Design review of a nanobody against an Anaerococcus HicA toxin

The starting design was a 112-residue nanobody set against a HicA-family toxin from Anaerococcus, with its CDRs and part of its framework lying across the target's strands, nearby loops and a helix.

Target sequence: MTNDTIYGTIIAGGEKYLTKKDKLIKKMKTNPNNISPDEIEKVLEWEGFERRKSNAGSHKVFKRKSDGKVFNLVLARNPVKKYQVEDLLKILDGED

Starting nanobody: EVQLVESGGGLVQAGGSLRLSCVASGITISNHYMAWYRQPPGNERDWVATIARRGTDYADSVKGRFTVSRDNAKNTLYLQMNSLEPEDTATYYCWDLNSQIWGQGTLVTVSS

This is the structural model for those sequences.
Amino acid sequence: MTNDTIYGTIIAGGEKYLTKKDKLIKKMKTNPNNISPDEIEKVLEWEGFERRKSNAGSHKVFKRKSDGKVFNLVLARNPVKKYQVEDLLKILDGED
Amino acid sequence: EVQLVESGGGLVQAGGSLRLSCVASGITISNHYMAWYRQPPGNERDWVATIARRGTDYADSVKGRFTVSRDNAKNTLYLQMNSLEPEDTATYYCWDLNSQIWGQGTLVTVSS
């Protein structure tokens, strides 16, 4: 099987294993109202976002160097608002 | 040069309404994450409202009274403020995430 054929269906040894990232992305899709800021930050880190200085004290600001995409978290929100979860998912799918 | 210019502030009686505008130049703000903040006299700048690509959010103190919106054709962000209270008195600022630029502010005074 080629990489193009197998990425969505099998993992080493012919069994499916969900990475920690894949489990968290699945949670974001199935339970978007119950995602913590720490969970979002883990996904951001795994996707190559780096924290930037923010001049708005209520926000954490992140930028991905590979494509220049910017994302933020509102510090006062735990869990994060559903729209922030949806925005991140769209960035990951290449739709934003 | 990127600029954000707020307008629409003024003196209004408690219970009244105002609409603030934030006109952007040097950038196109469509689909940008943008926010309104306010600074009451002698206090820190506090978050008020946010508009993002797929949603809006409000500080608890203004929820149900304030509405943030955007007109992409005019490159303008709005804050509709209803049922104003004296504690809403502040200088109001707009902020853009992508540029991290602040406007210079517009003063709102709410009298009892």

Numbering is sequential along each chain and follows no antibody scheme. The binder's Y33, Y37, W47 and L97 faced target strands bearing H59, V61, V70 and N72, while its W95, Q100 and W102 gathered around the target's N55 loop. In CDR2, R53 and R54 met the target's acidic D87 and D96, and D57 met its basic R77 and K81.

All structures and binding outcomes here were computed, and none was measured. Each mutation altered the binder, and each mutant was compared with its parent, the best design up to that point.

The first mutation, Y33S, replaced a CDR1 tyrosine that hydrogen-bonded to target H59 and N72 and rested against N72. The predicted verdict was a greatly improved binder, and it became the parent. Serine kept only the hydrogen bond to N72. Since the gain came despite lost contacts, the ring may have crowded a spot where a small hydroxyl side chain was enough.

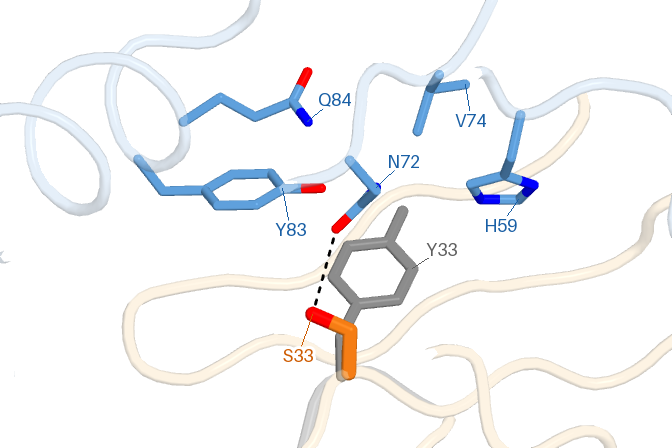
Y33S, with the old side chain in gray, the new one in orange, and target H59, N72, V74, Y83 and Q84 in blue. In every panel, a dashed line is a polar contact in that particular model; the text counts only contacts that most of the models share.

D57S changed the CDR2 aspartate that formed salt bridges with target R77 and K81. In the predictions this mutant performed far worse than the parent. Serine found a hydrogen bond to target Y83, and binder T50 reached target V74, but neither seemed to make up for the missing negative charge beside a basic loop.

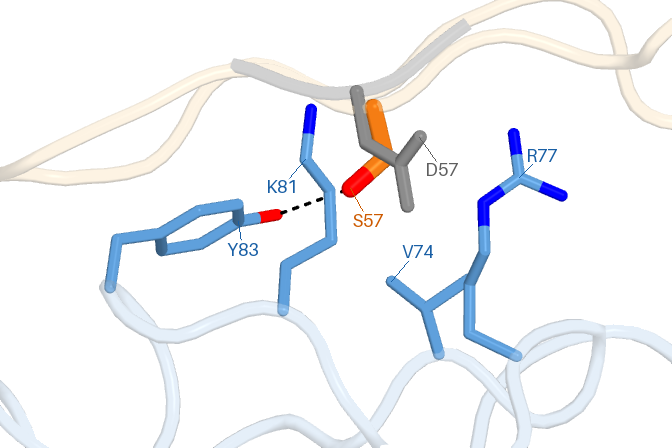
D57S near target V74, R77, K81 and Y83.

S33P put proline in place of the CDR1 serine bonded to target N72. The mutant was predicted to associate much less readily than the parent. Proline only grazed N72, and binder W102 lost its hydrogen bond to the backbone of target N55. Smallness alone was apparently insufficient, as proline has no hydroxyl and also constrains the backbone.

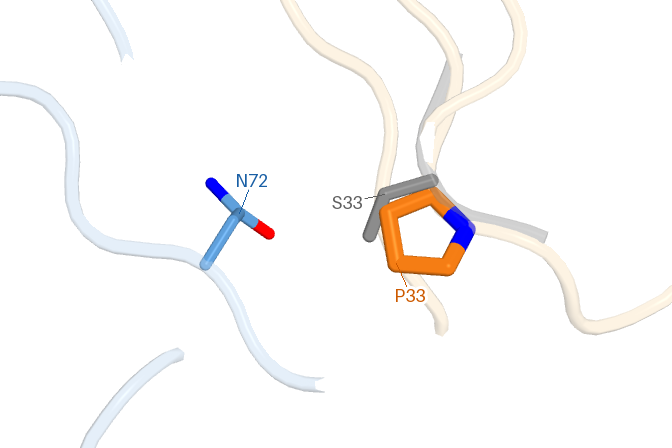
S33P beside target N72.

R54H altered the CDR2 arginine that lay along target helix residues E86, D87 and K90 and formed salt bridges with D87 and D96. It weakened predicted affinity sharply. The mutant could not be placed reliably on the target, so its contacts were unknown. Histidine is shorter and mostly uncharged, and probably could not span those acids.

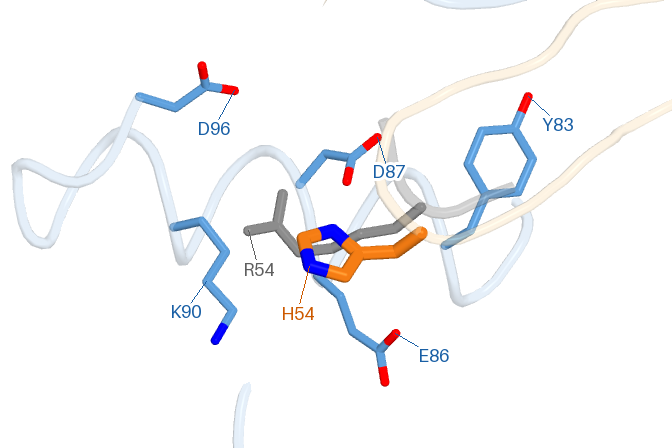
R54H with target Y83, E86, D87, K90 and D96.

L97Y enlarged the CDR3 leucine that sat against target V61, V70 and N72. The change greatly decreased computed affinity. Tyrosine hydrogen-bonded to target H59 and kept touching V61 and N72, but left V70. Binder Y37 gained a bond to target S58, while W95 lost its bond to target N55 and its contact with H59, and W47 came off target V74. The ring likely took up room its neighbors needed.

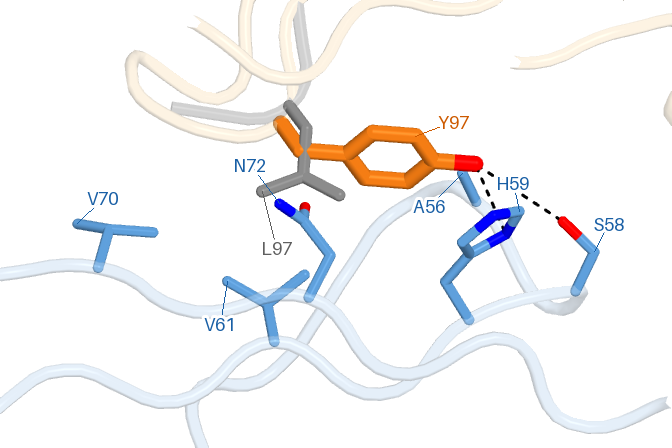
L97Y among target A56, S58, H59, V61, V70 and N72.

R54E reversed the charge of the arginine paired with target D87 and D96. Afterward, the binder was expected to hold the target far more loosely than the parent did. No dependable binding arrangement emerged. A glutamate in the arginine's place would face acidic side chains, making repulsion a plausible cause.

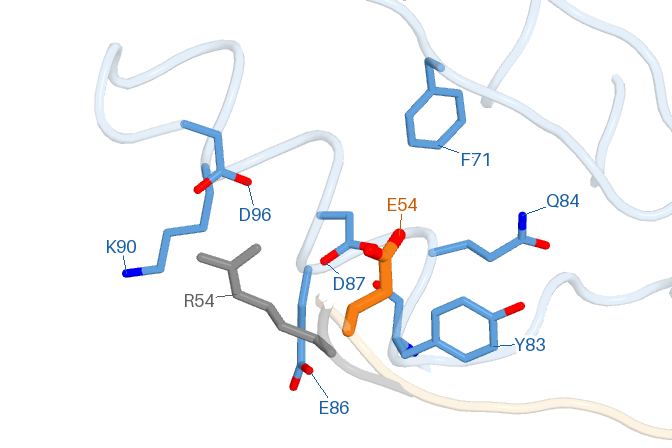
R54E laid onto the parent's pose, with target F71, Y83, Q84, E86, D87, K90 and D96.

R54Y and G55F together made adjacent CDR2 positions aromatic, replacing the arginine on target D87 and D96 and a glycine that brushed target Y83. The computed verdict was a severely impaired binder. Its position on the target was uncertain. Losing the charge could have been enough, but the effects of the two mutations could not be separated.

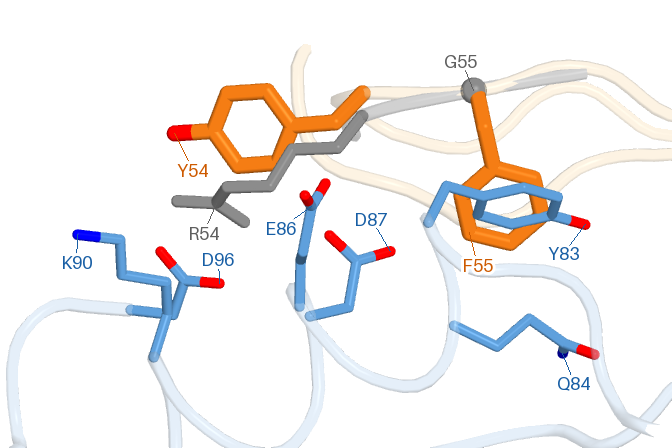
R54Y and G55F laid onto the parent's pose, with target Y83, Q84, E86, D87, K90 and D96.

D57L exchanged the aspartate between target R77 and K81 for a hydrophobic residue of similar size. Its modelled performance fell far below the parent's. No trustworthy complex was obtained. Together with the serine result, this suggested that the site needed the carboxylate's charge, and that filling the space was no substitute.

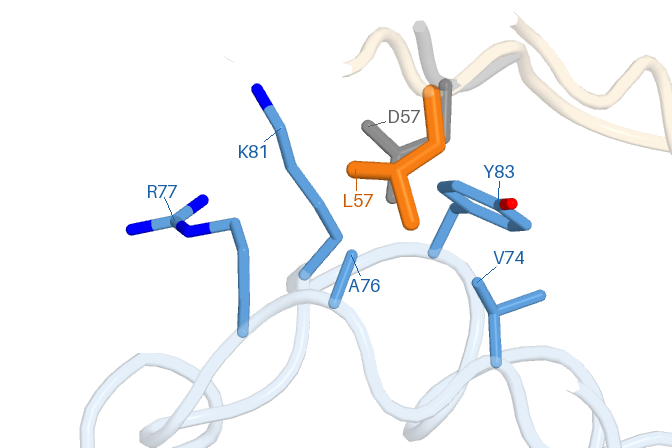
D57L near target V74, A76, R77, K81 and Y83.

D57W set a large aromatic ring where the same aspartate paired with target R77 and K81. This mutant was predicted to associate far less readily than the parent. Its docking also remained unresolved. Tryptophan can stack against basic side chains, but that evidently did not stand in for salt bridges here.

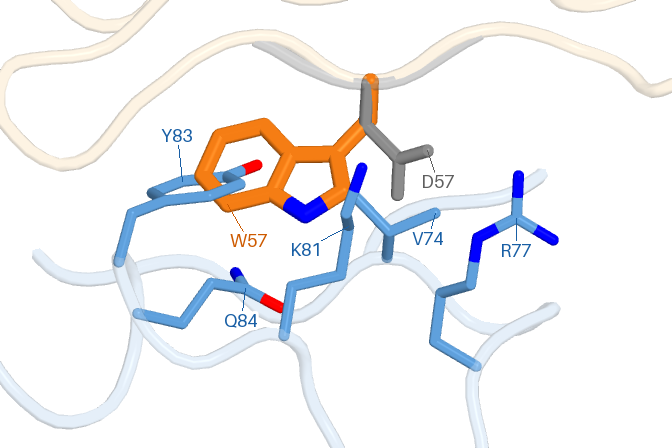
D57W laid onto the parent's pose, with target V74, R77, K81, Y83 and Q84.

Y58L changed a CDR2 tyrosine whose only contact was a hydrogen bond from its backbone to target R77. It improved predicted affinity, and the parent now carried Y33S and Y58L. Leucine kept the same bond, which needs no particular side chain. The contacts did not explain the gain.

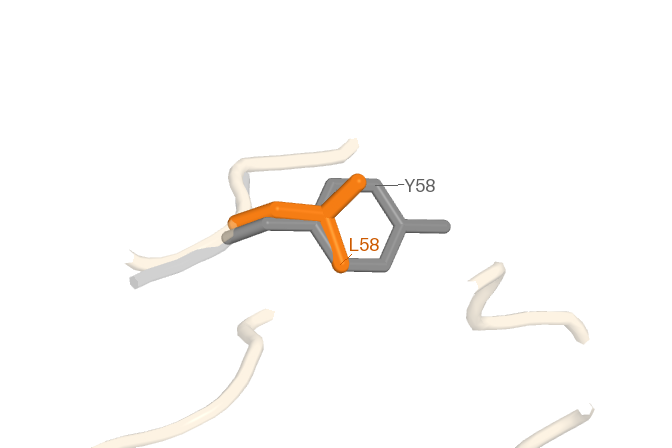
Y58L, with no target residue close enough to be drawn.

A35S and R53N were made together. The CDR1 alanine had lightly touched target H59, and the CDR2 arginine had formed a salt bridge with D96 at the target's C-terminus. The pair greatly decreased computed affinity. Serine gained a hydrogen bond to H59, while asparagine only skimmed target D87 and D96. The lost salt bridge was a likely contributor, though neither mutation was tested alone.

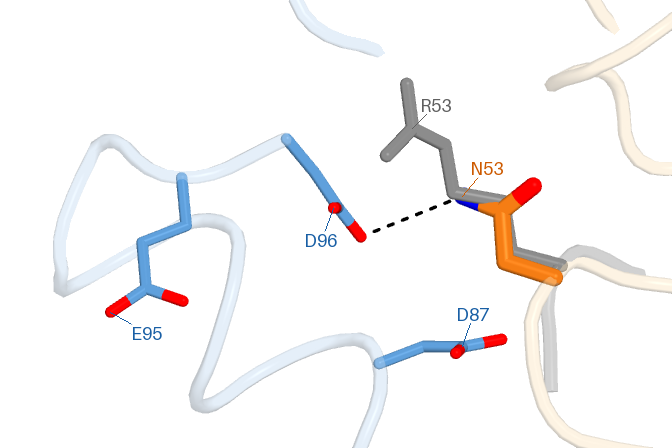
R53N near target D87, E95 and D96.

S99T added a methyl group to a CDR3 serine that had no stable contact with the target. The mutant was expected to hold on about as tightly as the parent, which was retained. Threonine also stayed clear of the target, consistent with a conservative change away from the interface. A new contact between binder L97 and target F71 brought no evident benefit.

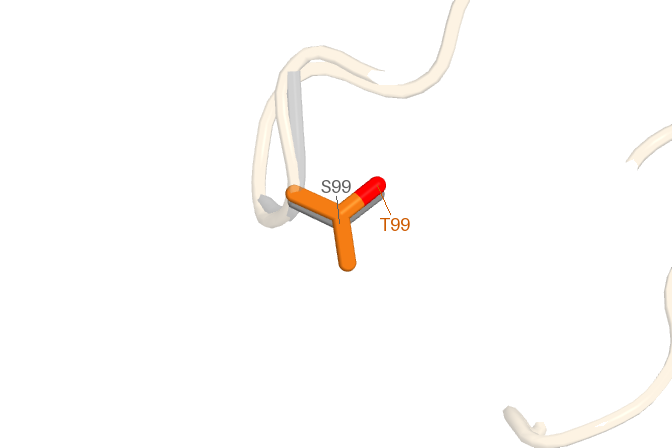
S99T, with no target residue within drawing range.

R54K kept the positive charge at position 54, where arginine lay along target E86, D87 and K90, paired with D87 and D96, and in this parent also made a backbone hydrogen bond with D87. The prediction was a badly impaired binder. It could not be positioned with any certainty. Charge alone thus seemed inadequate, and arginine's longer reach and broad guanidinium group may have been needed to engage both acids.

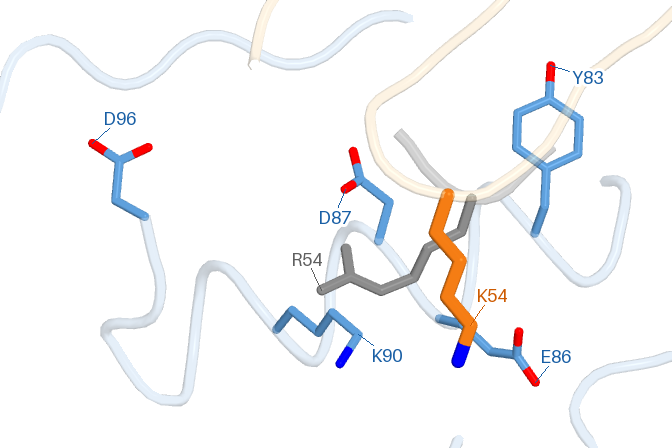
R54K with target Y83, E86, D87, K90 and D96.

G55R gave a long, charged side chain to the CDR2 glycine that just reached target Y83. It performed far worse than the parent in the calculations. There was no reliable bound structure to inspect. As may also have happened with phenylalanine, the side chain could have lacked room or disturbed a turn that depended on glycine.

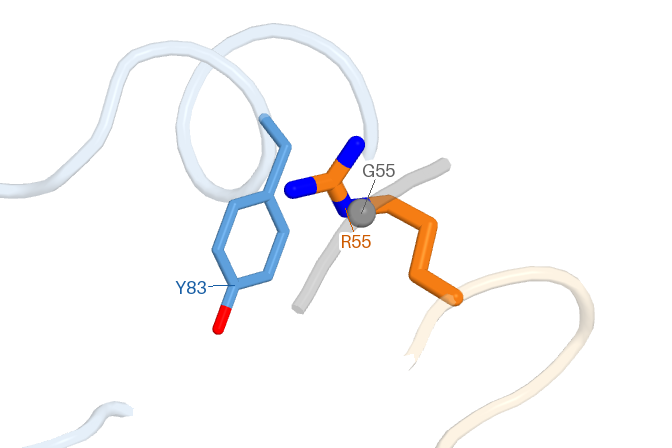
G55R beside target Y83.

D57A trimmed the aspartate that, in this parent, touched target R77, K81 and Y83 and formed a salt bridge with R77. The mutant was modelled as associating much less readily. Alanine made only glancing contact with those residues. Binder K63 no longer sat close to the like-charged target K81, but any relief was apparently outweighed by the missing salt bridge.

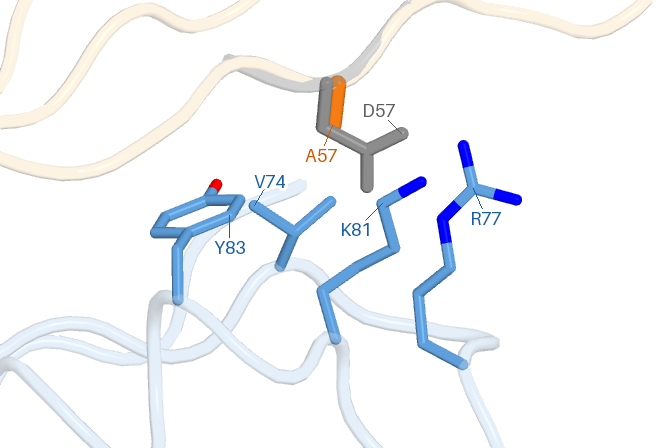
D57A near target V74, R77, K81 and Y83.

R53T replaced the CDR2 arginine paired with target D96. It weakened predicted affinity, though less drastically than the mutations at position 54. Threonine lost D96 and only brushed target D87. This isolated change supported the inference that the R53 salt bridge was useful, but did not settle why the mutant combining A35S and R53N had fallen further.

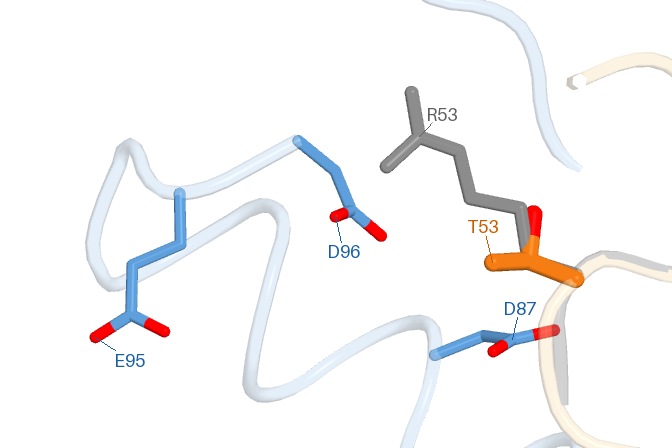
R53T near target D87, E95 and D96.

L58Q and L97A were combined, changing the CDR2 leucine whose backbone bonded to target R77 and the CDR3 leucine against target V61, V70 and N72. Together they increased computed affinity, and both joined Y33S in the new parent. Glutamine preserved the backbone bond, and alanine touched only N72. Binder S33 settled against target N72, W47 reached target A76, and Y37 traded its contacts with target S58 for a bond to the G57 backbone. Binder K63 also moved away from target K81. Less bulk at 97 may have let the surfaces seat better, which would fit the tyrosine result, but neither mutation could be credited alone.

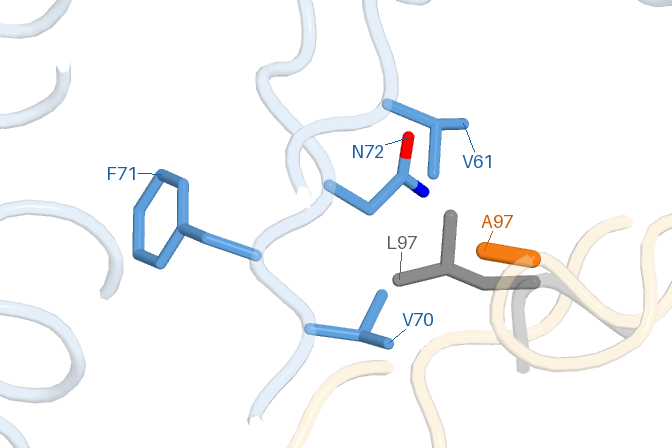
L97A with target V61, V70, F71 and N72.

D57W was then made in this new parent, where the aspartate touched target R77 and K81 and formed a salt bridge with R77. The mutant was predicted to hold the target far more loosely. This time the ring could be placed, against target V74, K81 and Q84. However, binder Q58 and D60 lost their links to target R77, and R54 lost its backbone bond with target D87. Removing the charge and adding bulk seemed to unsettle the surrounding polar network.

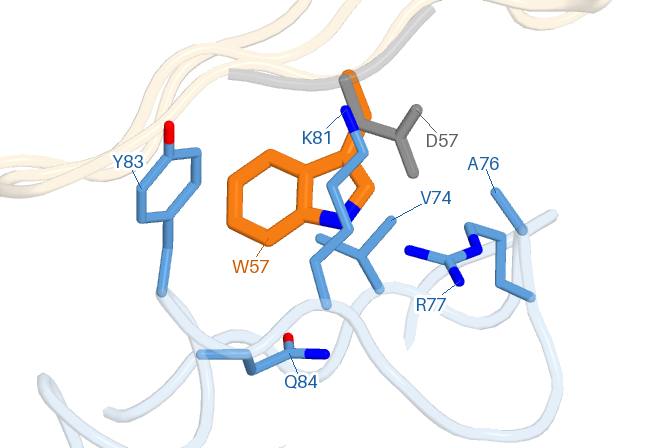
D57W among target V74, A76, R77, K81, Y83 and Q84.

S33L replaced the CDR1 serine that rested on target N72 and hydrogen-bonded to it. The modelled verdict was a greatly impaired binder. Leucine touched N72 without the bond, and the binder shifted. Its R53, R54 and W95 picked up contacts with target D87, Y83 and S54, respectively, but its Y37 lost contact with target A56 and its bonds to G57 and H59. Alongside tyrosine and proline, this suggested that position 33 needed to be both small and polar.

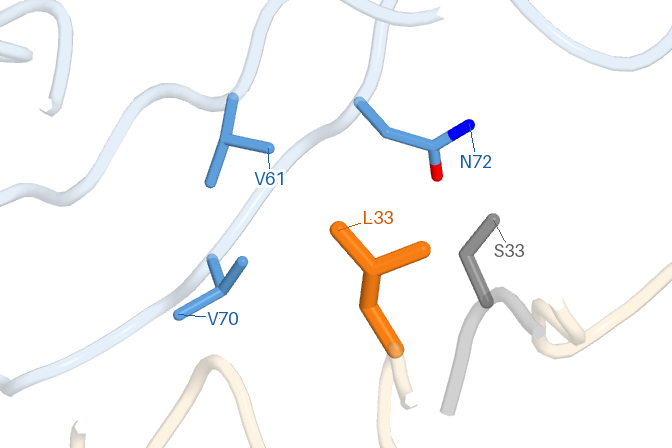
S33L near target V61, V70 and N72.

The best design overall carried Y33S, Y58Q and L97A relative to the start. It was predicted to bind far better than the starting nanobody, with a confidently modelled interface.

Final nanobody: EVQLVESGGGLVQAGGSLRLSCVASGITISNHSMAWYRQPPGNERDWVATIARRGTDQADSVKGRFTVSRDNAKNTLYLQMNSLEPEDTATYYCWDANSQIWGQGTLVTVSS

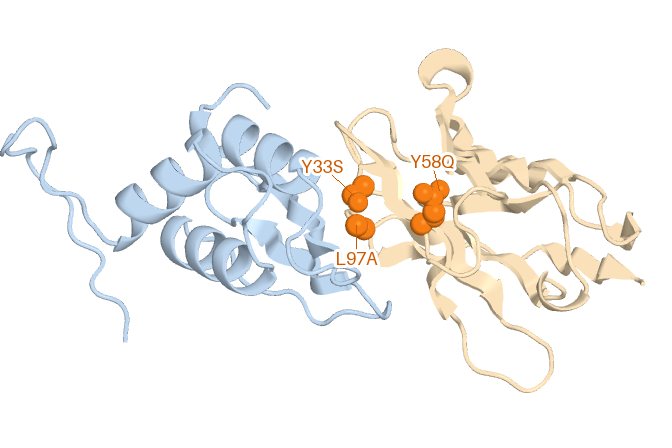
The final complex, with the target in pale blue, the binder in pale orange, and side chains that differ from the start as orange spheres.

Against this target, the predictions favored a CDR2 whose charges complemented the surface. That meant arginine at binder position 54 for target D87 and D96, where even lysine fell far short, arginine at 53 for D96, and aspartate at 57 for target R77 and K81. Glycine was preferred at 55. Position 58 bonded to target R77 through its backbone and accepted leucine or glutamine, while threonine at 99 made no difference.

Over the target's strands, the predictions favored a small hydrogen-bonding residue at binder position 33, facing target N72, and accommodated alanine at 97, though that was tested only with L58Q. Binder Y37, W47, W95, Q100 and W102 covered the target's N55 loop and H59 strand in the final model, but were never mutated, so their importance rested on contacts alone. The changes to avoid were removing or reversing the CDR2 charges, adding a large side chain at 55, placing proline or bulk at 33, and putting tyrosine at 97. Several such mutants gained new contacts and still lost predicted affinity.